Engineer: The target is a DUF503 domain-containing protein from a Syntrophomonadaceae bacterium: MFVAYGKAEIYLPYSQSLKDKRMLVKGVIDRLRKRFSISVAEIDCHELRQRSIIGFSLVSHQNRDLENFLHVIEETLYFYSDQMEITSFHYEINDVFTP

The starting minibinder is: SEEELREKQKEALFNFMVDLIRDFKKARKEKGGELTRKEAISFLREKVLSFFKENGFDEKYSEEFEEVLKESADKDSEDIFFDVLSKLFGIAAQ

This is the structural model for those sequences.
Amino acid sequence: MFVAYGKAEIYLPYSQSLKDKRMLVKGVIDRLRKRFSISVAEIDCHELRQRSIIGFSLVSHQNRDLENFLHVIEETLYFYSDQMEITSFHYEINDVFTP
Amino acid sequence: SEEELREKQKEALFNFMVDLIRDFKKARKEKGGELTRKEAISFLREKVLSFFKENGFDEKYSEEFEEVLKESADKDSEDIFFDVLSKLFGIAAQ
């Protein structure tokens, strides 16, 4: 079994309050969770009005499938590039429970 | 073999999803930031049905795609697009 986990660091240049940031970040997280059926949440920078770190995880029987899914997820975040800047996208894939 | 064909179809679908996201974003920008429902549906039909046909996908997937469009028809263009993308993502996960 292969497990992918990672994070995206986000800068929100137009956010003027924590309420603005939370609304936008929640919208992105809700769309990712609903549409890709992945575990996803804000995992850091909760009190910063212009930064967020979104964490995610997913599993597959094939490493290549995870690489491809992660590429689709990354591209989906870039779809919102007019509203936020994706400053980093990092992940690891581990083979687990394999003797 | 059938397994090799399935793997090629899956790989093509992942690449198609990436391209579709980029192309839809570009089409939106060329129209001043938004597409109408009609424009989004037309864009998606052209791209998705051609992709399924060119890559030998079972007719059931074209039927499922059209159902997604019907169920999403009263939504804005971005929601229609992401409902379709979610369907394609689900197919790739099978």

Where do they meet?

Analyst: Binder helices 1 and 4 cover a mostly helical site. Target Phe36, Phe69, Val72 and Phe79 offer hydrophobic surface, bordered by charged residues including Arg31, Arg35, Arg64, Asp65 and Glu75. All structures and binding changes here are computational predictions, not measurements.

Engineer: The starting design is our first template. After mutating its phenylalanine 82 to tyrosine and leucine 85 to glutamine, does it bind more or less avidly?

Analyst: Far less avidly, the prediction says. On helix 4, Phe82 packs against target Arg35, Thr76, Phe79 and Tyr80, and Leu85 against target Phe36. Added polarity may suit these contacts poorly, but the mutant has no reliable pose to inspect.

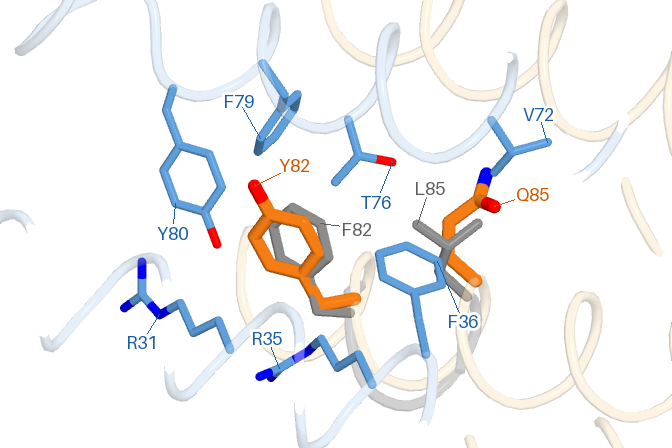
Phenylalanine 82 to tyrosine and leucine 85 to glutamine near target Phe36 and Phe79, with old side chains gray, new ones orange and target residues blue. These views use one predicted model apiece and draw its polar contacts as dashes; the text counts only contacts that most of the models share.

Engineer: In which direction do glutamate 11 to threonine and lysine 25 to leucine push binding?

Analyst: Downward, in the model. Both lie on helix 1. Thr11 loses a salt bridge to target Arg64 and a hydrogen bond to target Asn68. Leu25 still touches target Phe79 but gives up hydrogen bonds to the target's Ser81 and Tyr78 backbone. Either loss could matter.

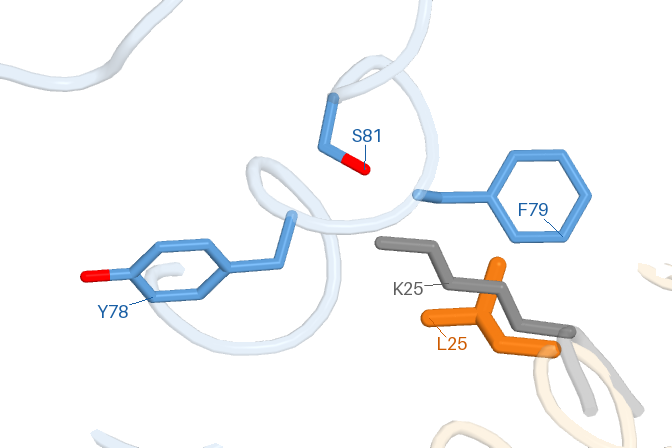
Lysine 25 to leucine, beside target Tyr78, Phe79 and Ser81.

Engineer: Rate lysine 10 to isoleucine with lysine 25 to glutamate as positive, negative or null for affinity.

Analyst: Strongly negative for predicted affinity, with no dependable placement. Lys10 on helix 1 pairs with target Asp65, which isoleucine cannot do, and Glu25 probably brings negative charge near target Asp82.

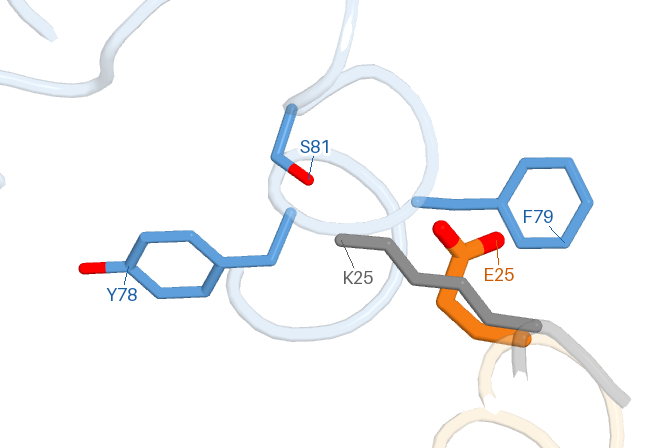
Lysine 25 to glutamate, beside target Tyr78, Phe79 and Ser81.

Engineer: What would you expect phenylalanine 14 to histidine and phenylalanine 89 to leucine to do to binding?

Analyst: I expect them to weaken it greatly. Phe14 on helix 1 rests on target Asn68 and Phe69, while Phe89 on helix 4 spans target Phe36, Phe69 and Val72. Lost hydrophobic coverage is plausible, though the mutant's pose is uncertain.

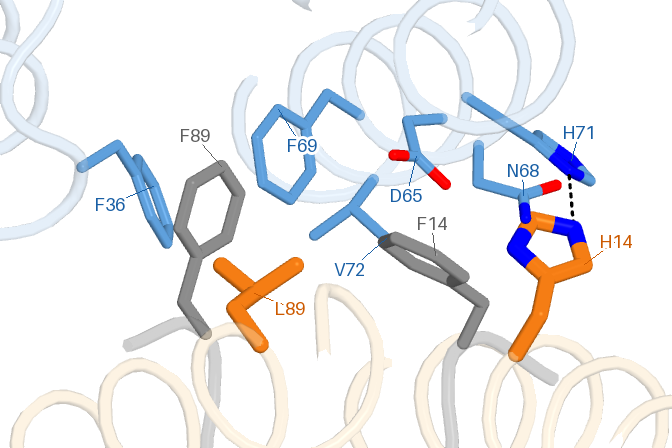
Phenylalanine 14 to histidine and phenylalanine 89 to leucine, around target Phe36, Phe69 and Val72.

Engineer: Are phenylalanine 14 to glutamine and arginine 22 to lysine likely to make the binder stickier?

Analyst: No, it is predicted to be far less sticky. On helix 1, Arg22 lies against target Glu75 and forms a salt bridge with it. Lysine keeps the charge but changes its shape, while Gln14 replaces a ring with an amide. No credible complex emerges to explain the drop.

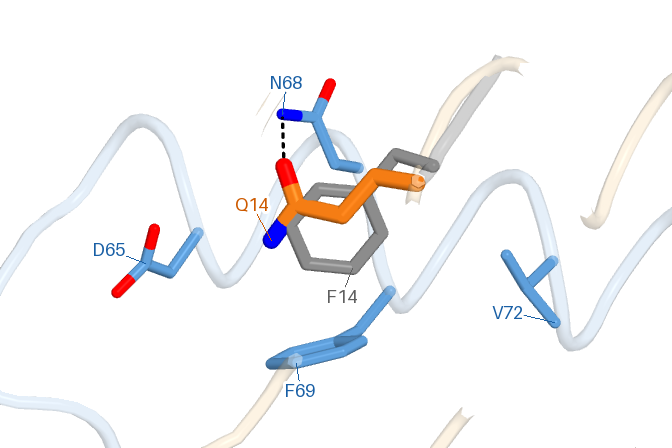
Phenylalanine 14 to glutamine, near target Asn68 and Phe69.

Engineer: Tell me if arginine 22 to proline with glutamate 34 to serine compromises binding.

Analyst: Yes, predicted binding is severely compromised, and the pose is unresolved. Proline cannot pair with target Glu75 and, lacking a backbone amide hydrogen, probably distorts helix 1. Binder Glu34 sits in a loop with no lasting target contact.

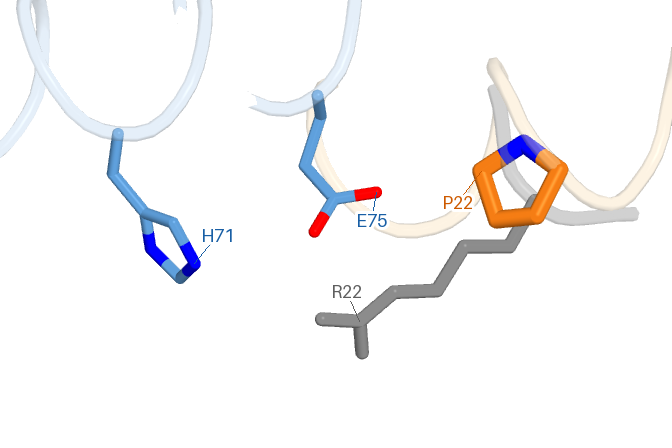
Arginine 22 to proline, near target His71 and Glu75.

Engineer: After phenylalanine 14 to alanine and arginine 28 to methionine, is binding more or less avid?

Analyst: More avid, by prediction, and this becomes the template. Ala14 keeps contact with target Asn68 but leaves Phe69. Further along helix 1, Met28 lies on target Phe79, as the arginine does, but without a charge. Binder Lys25 trades its hydrogen bonds for one to the target's Phe79 backbone and gains a salt bridge to target Asp82. Either mutation could be responsible, but a ring at 14 appears dispensable.

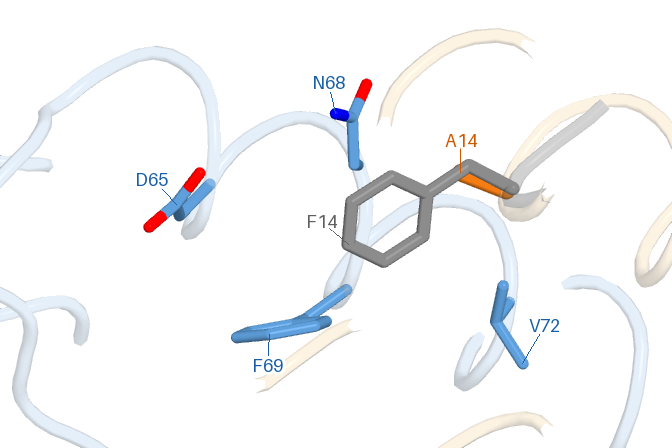
Phenylalanine 14 to alanine, near target Asn68 and Phe69.

Engineer: Which way do phenylalanine 82 to glutamate and serine 86 to alanine push binding?

Analyst: Sharply downward, as modelled. Glu82 forms salt bridges with target Arg31 and Arg35 but abandons the ring's packing on target Thr76 and Phe79. One turn along helix 4, Ala86 loses serine's hydrogen bond to the target's Arg35 backbone, and binder Leu85 comes off target Phe36. The new charge pairs apparently cannot compensate.

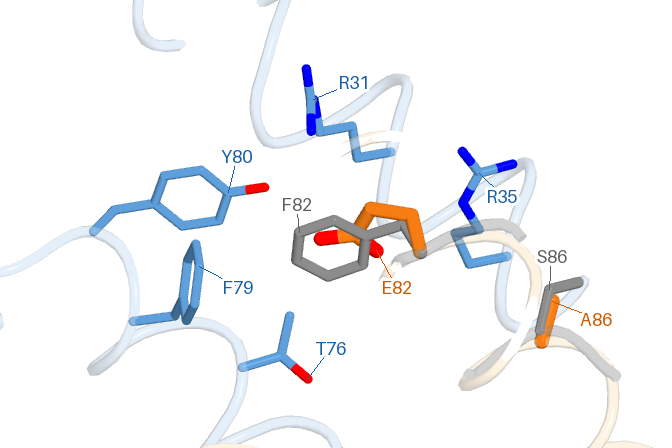
Phenylalanine 82 to glutamate and serine 86 to alanine, by target Arg31, Arg35 and Phe79.

Engineer: Is arginine 22 to histidine with alanine 93 to leucine positive, negative or null?

Analyst: Very negative for computed affinity. His22 reduces the salt bridge and packing with target Glu75 to a hydrogen bond. Leu93, at the end of helix 4, keeps alanine's contact with target Phe69, so any cost of its bulk is not evident from the contacts.

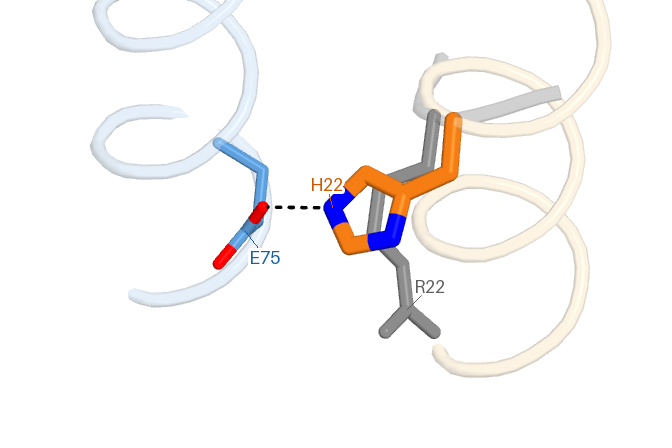
Arginine 22 to histidine, beside target Glu75.

Engineer: What should phenylalanine 89 to isoleucine and alanine 93 to valine do to binding strength?

Analyst: Weaken it greatly, the model suggests. Ile89 retains target Phe36 and Phe69 but misses Val72, while Val93 stays on target Phe69. Binder Asp79 and Phe82 also lose contact with target Arg31. Both new side chains branch close to the backbone, which may unsettle helix 4.

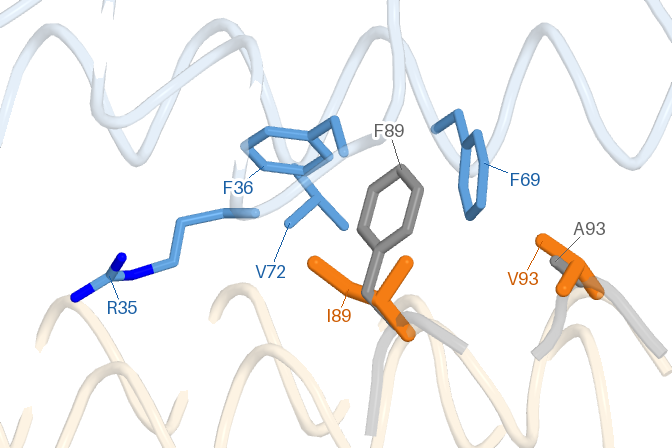
Phenylalanine 89 to isoleucine and alanine 93 to valine, near target Phe36, Phe69 and Val72.

Engineer: Do leucine 5 to lysine and phenylalanine 65 to leucine make the binder stickier?

Analyst: No, predicted binding is about unchanged, and the template stays. Position 5 on helix 1 and position 65 on helix 3 make no persistent target contact before or after, which probably explains it.

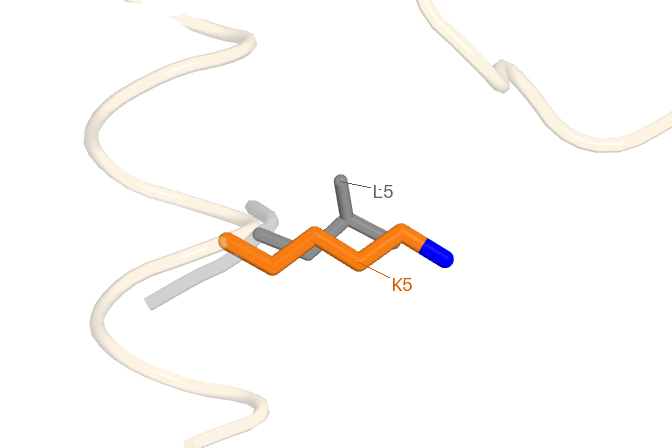
Leucine 5 to lysine, with no target residue close enough to draw.

Engineer: Does glutamate 7 to alanine with glutamate 78 to aspartate compromise binding?

Analyst: Yes, modelled binding weakens. Ala7 on helix 1 escapes the like charge of target Asp65 but loses a hydrogen bond to target Gln62. On helix 4, Glu78 pairs with target Arg31 and leans on target Phe79. Aspartate, one carbon shorter, loses the bridge and only grazes the ring, so reach may matter.

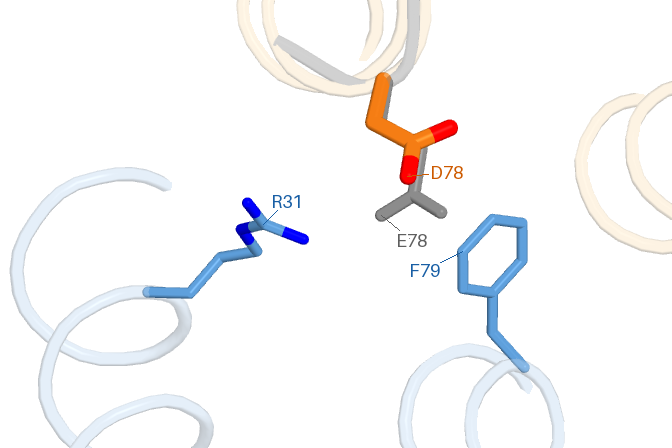
Glutamate 78 to aspartate, near target Arg31 and Phe79.

Engineer: With valine 18 to arginine and methionine 28 to tryptophan, does it bind more or less avidly?

Analyst: Much less avidly, by prediction. Val18 on helix 1 nestles against target His71, Val72 and Glu75, and Met28 against target Phe79. Both replacements are bulkier and may crowd the interface, though there is no trustworthy pose to confirm it.

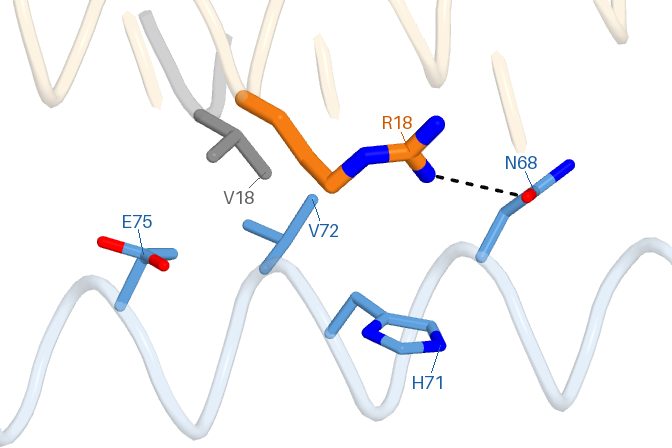
Valine 18 to arginine, near target His71, Val72 and Glu75.

Engineer: Where do glutamate 7 to proline and arginine 22 to lysine move binding?

Analyst: Downward, in the calculation. Pro7 loses the hydrogen bond to target Gln62 and merely brushes target Arg64. Lys22 still rests on target Glu75 but forms no salt bridge, suggesting that positive charge alone does not replace arginine's geometry.

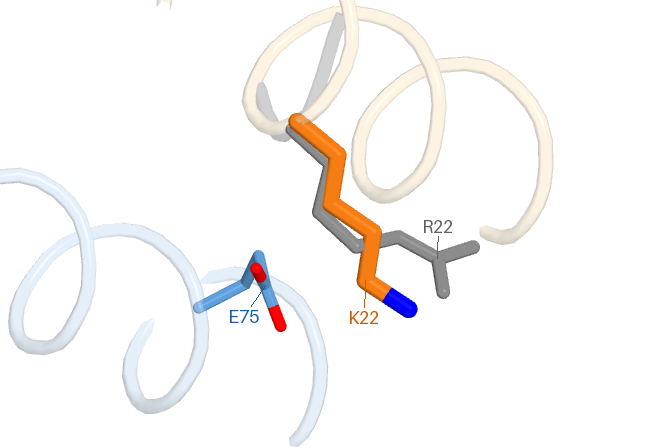
Arginine 22 to lysine, beside target Glu75.

Engineer: Rate glutamate 11 to arginine with serine 86 to aspartate for affinity.

Analyst: Strongly negative, as predicted. Arg11 turns a salt bridge with target Arg64 into a likely repulsion. Asp86 still touches target Arg35, but lacks serine's hydroxyl and loses the hydrogen bond to that residue's backbone, just as alanine does.

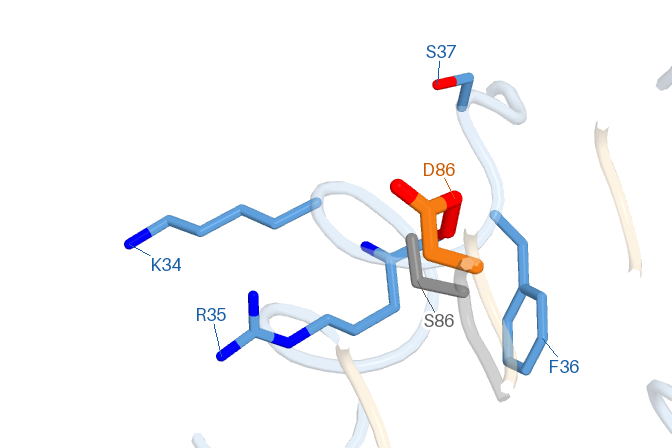
Serine 86 to aspartate, near target Arg35 and Phe36.

Engineer: What do you expect from glutamate 11 to asparagine and phenylalanine 82 to aspartate?

Analyst: Weaker binding is expected. Asn11 exchanges the bridge to target Arg64 for a hydrogen bond to target Asn68. The binder's new Asp82 pairs with target Arg31 and Arg35 but does not reach target Thr76 or Phe79. Again, charge pairing seems a poor substitute for the ring.

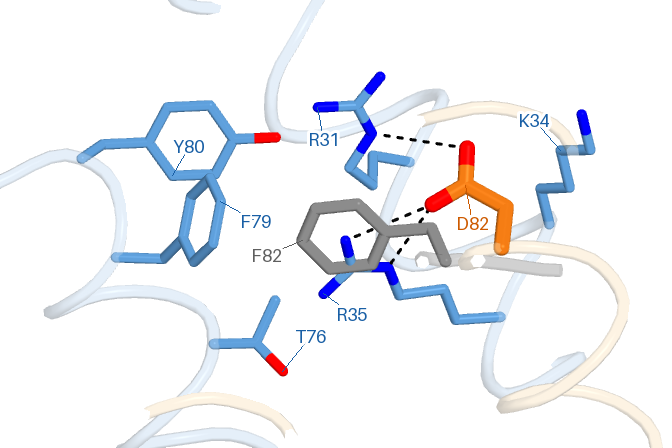
Phenylalanine 82 to aspartate, near target Arg31, Arg35 and Phe79.

Engineer: Are asparagine 15 to glutamine and alanine 92 to leucine likely to make it stickier?

Analyst: Yes, stickier in the model, and both mutations enter the template. On helix 4, Ala92 hardly reaches target Phe69, whereas Leu92 packs against both it and target Asn68. Binder Lys25 also regains its hydrogen bond to target Ser81. Position 15 on helix 1 has no stable target contact either way, so the added packing is a plausible cause, though this trial does not isolate it.

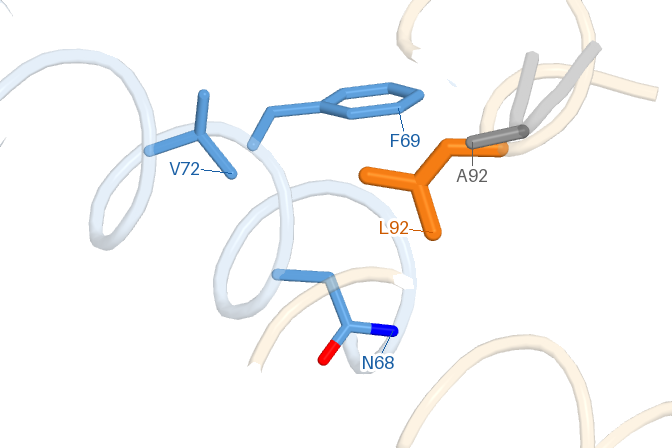
Alanine 92 to leucine, near target Asn68 and Phe69.

Engineer: Tell me whether phenylalanine 24 to valine with alanine 93 to leucine compromises binding.

Analyst: Yes, heavily, by prediction. Phe24 on helix 1 presses on target Phe79, which valine scarcely reaches, and binder Lys25 loses its bond to target Ser81. Leu93 again touches only target Phe69, gaining no new partner for its size.

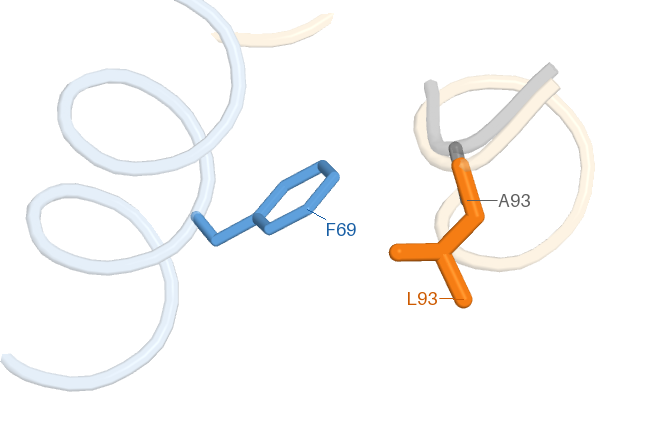
Alanine 93 to leucine, beside target Phe69.

Engineer: After glutamate 11 to arginine and leucine 85 to proline, is binding more or less avid?

Analyst: Far less avid, as computed, with no convincing bound arrangement. Arg11 would face the like charge of target Arg64, while proline removes the leucine that covers target Phe36 and probably disrupts helix 4.

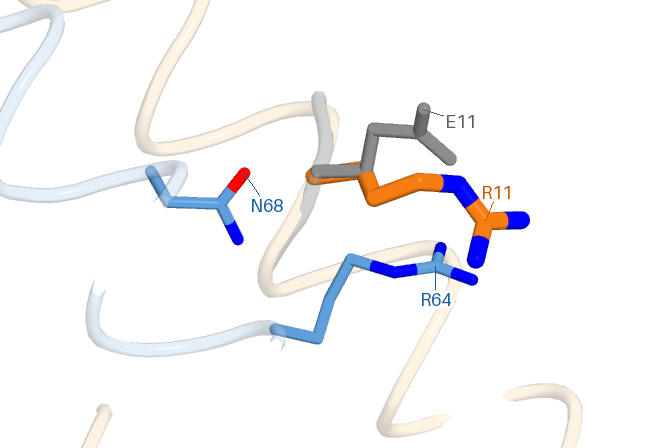
Glutamate 11 to arginine, near target Arg64 and Asn68.

Engineer: Which design comes out best?

Analyst: The one carrying phenylalanine 14 to alanine, asparagine 15 to glutamine, arginine 28 to methionine and alanine 92 to leucine. It is predicted to bind far better than the start, with a confidently modelled interface: SEEELREKQKEALAQFMVDLIRDFKKAMKEKGGELTRKEAISFLREKVLSFFKENGFDEKYSEEFEEVLKESADKDSEDIFFDVLSKLFGILAQ

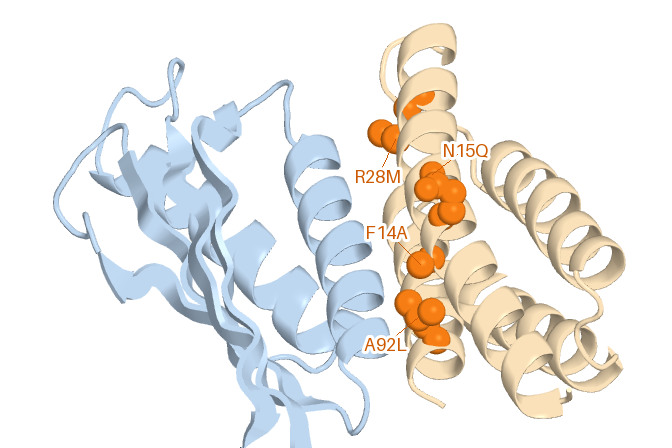
The final complex, with the target pale blue, the binder pale orange and side chains that differ from the start as orange spheres.

Engineer: What does this target want from a binder?

Analyst: The predictions favor hydrophobic coverage from both helices. Binder Ile21, Phe24, Met28 and Phe82 surround target Phe79. Binder Met17, Val18, Leu85, Phe89 and Leu92 cover the target's Phe36, Phe69 and Val72 patch, with alanine sufficient at binder positions 14 and 93.

Around that core, they favor matched polar partners with enough reach: binder Lys10 for target Asp65, Glu11 for target Arg64, Arg22 for target Glu75, Lys25 for target Asp82, Glu78 for target Arg31, and the Ser86 hydroxyl for the target's Arg35 backbone.

Every trial pairs two mutations, so individual effects remain inferences. Still, the predictions argue against trading the rings at binder positions 24, 82 and 89 for smaller or charged side chains, enlarging 18 or 93, reversing the matched charges, or putting proline in the binding helices.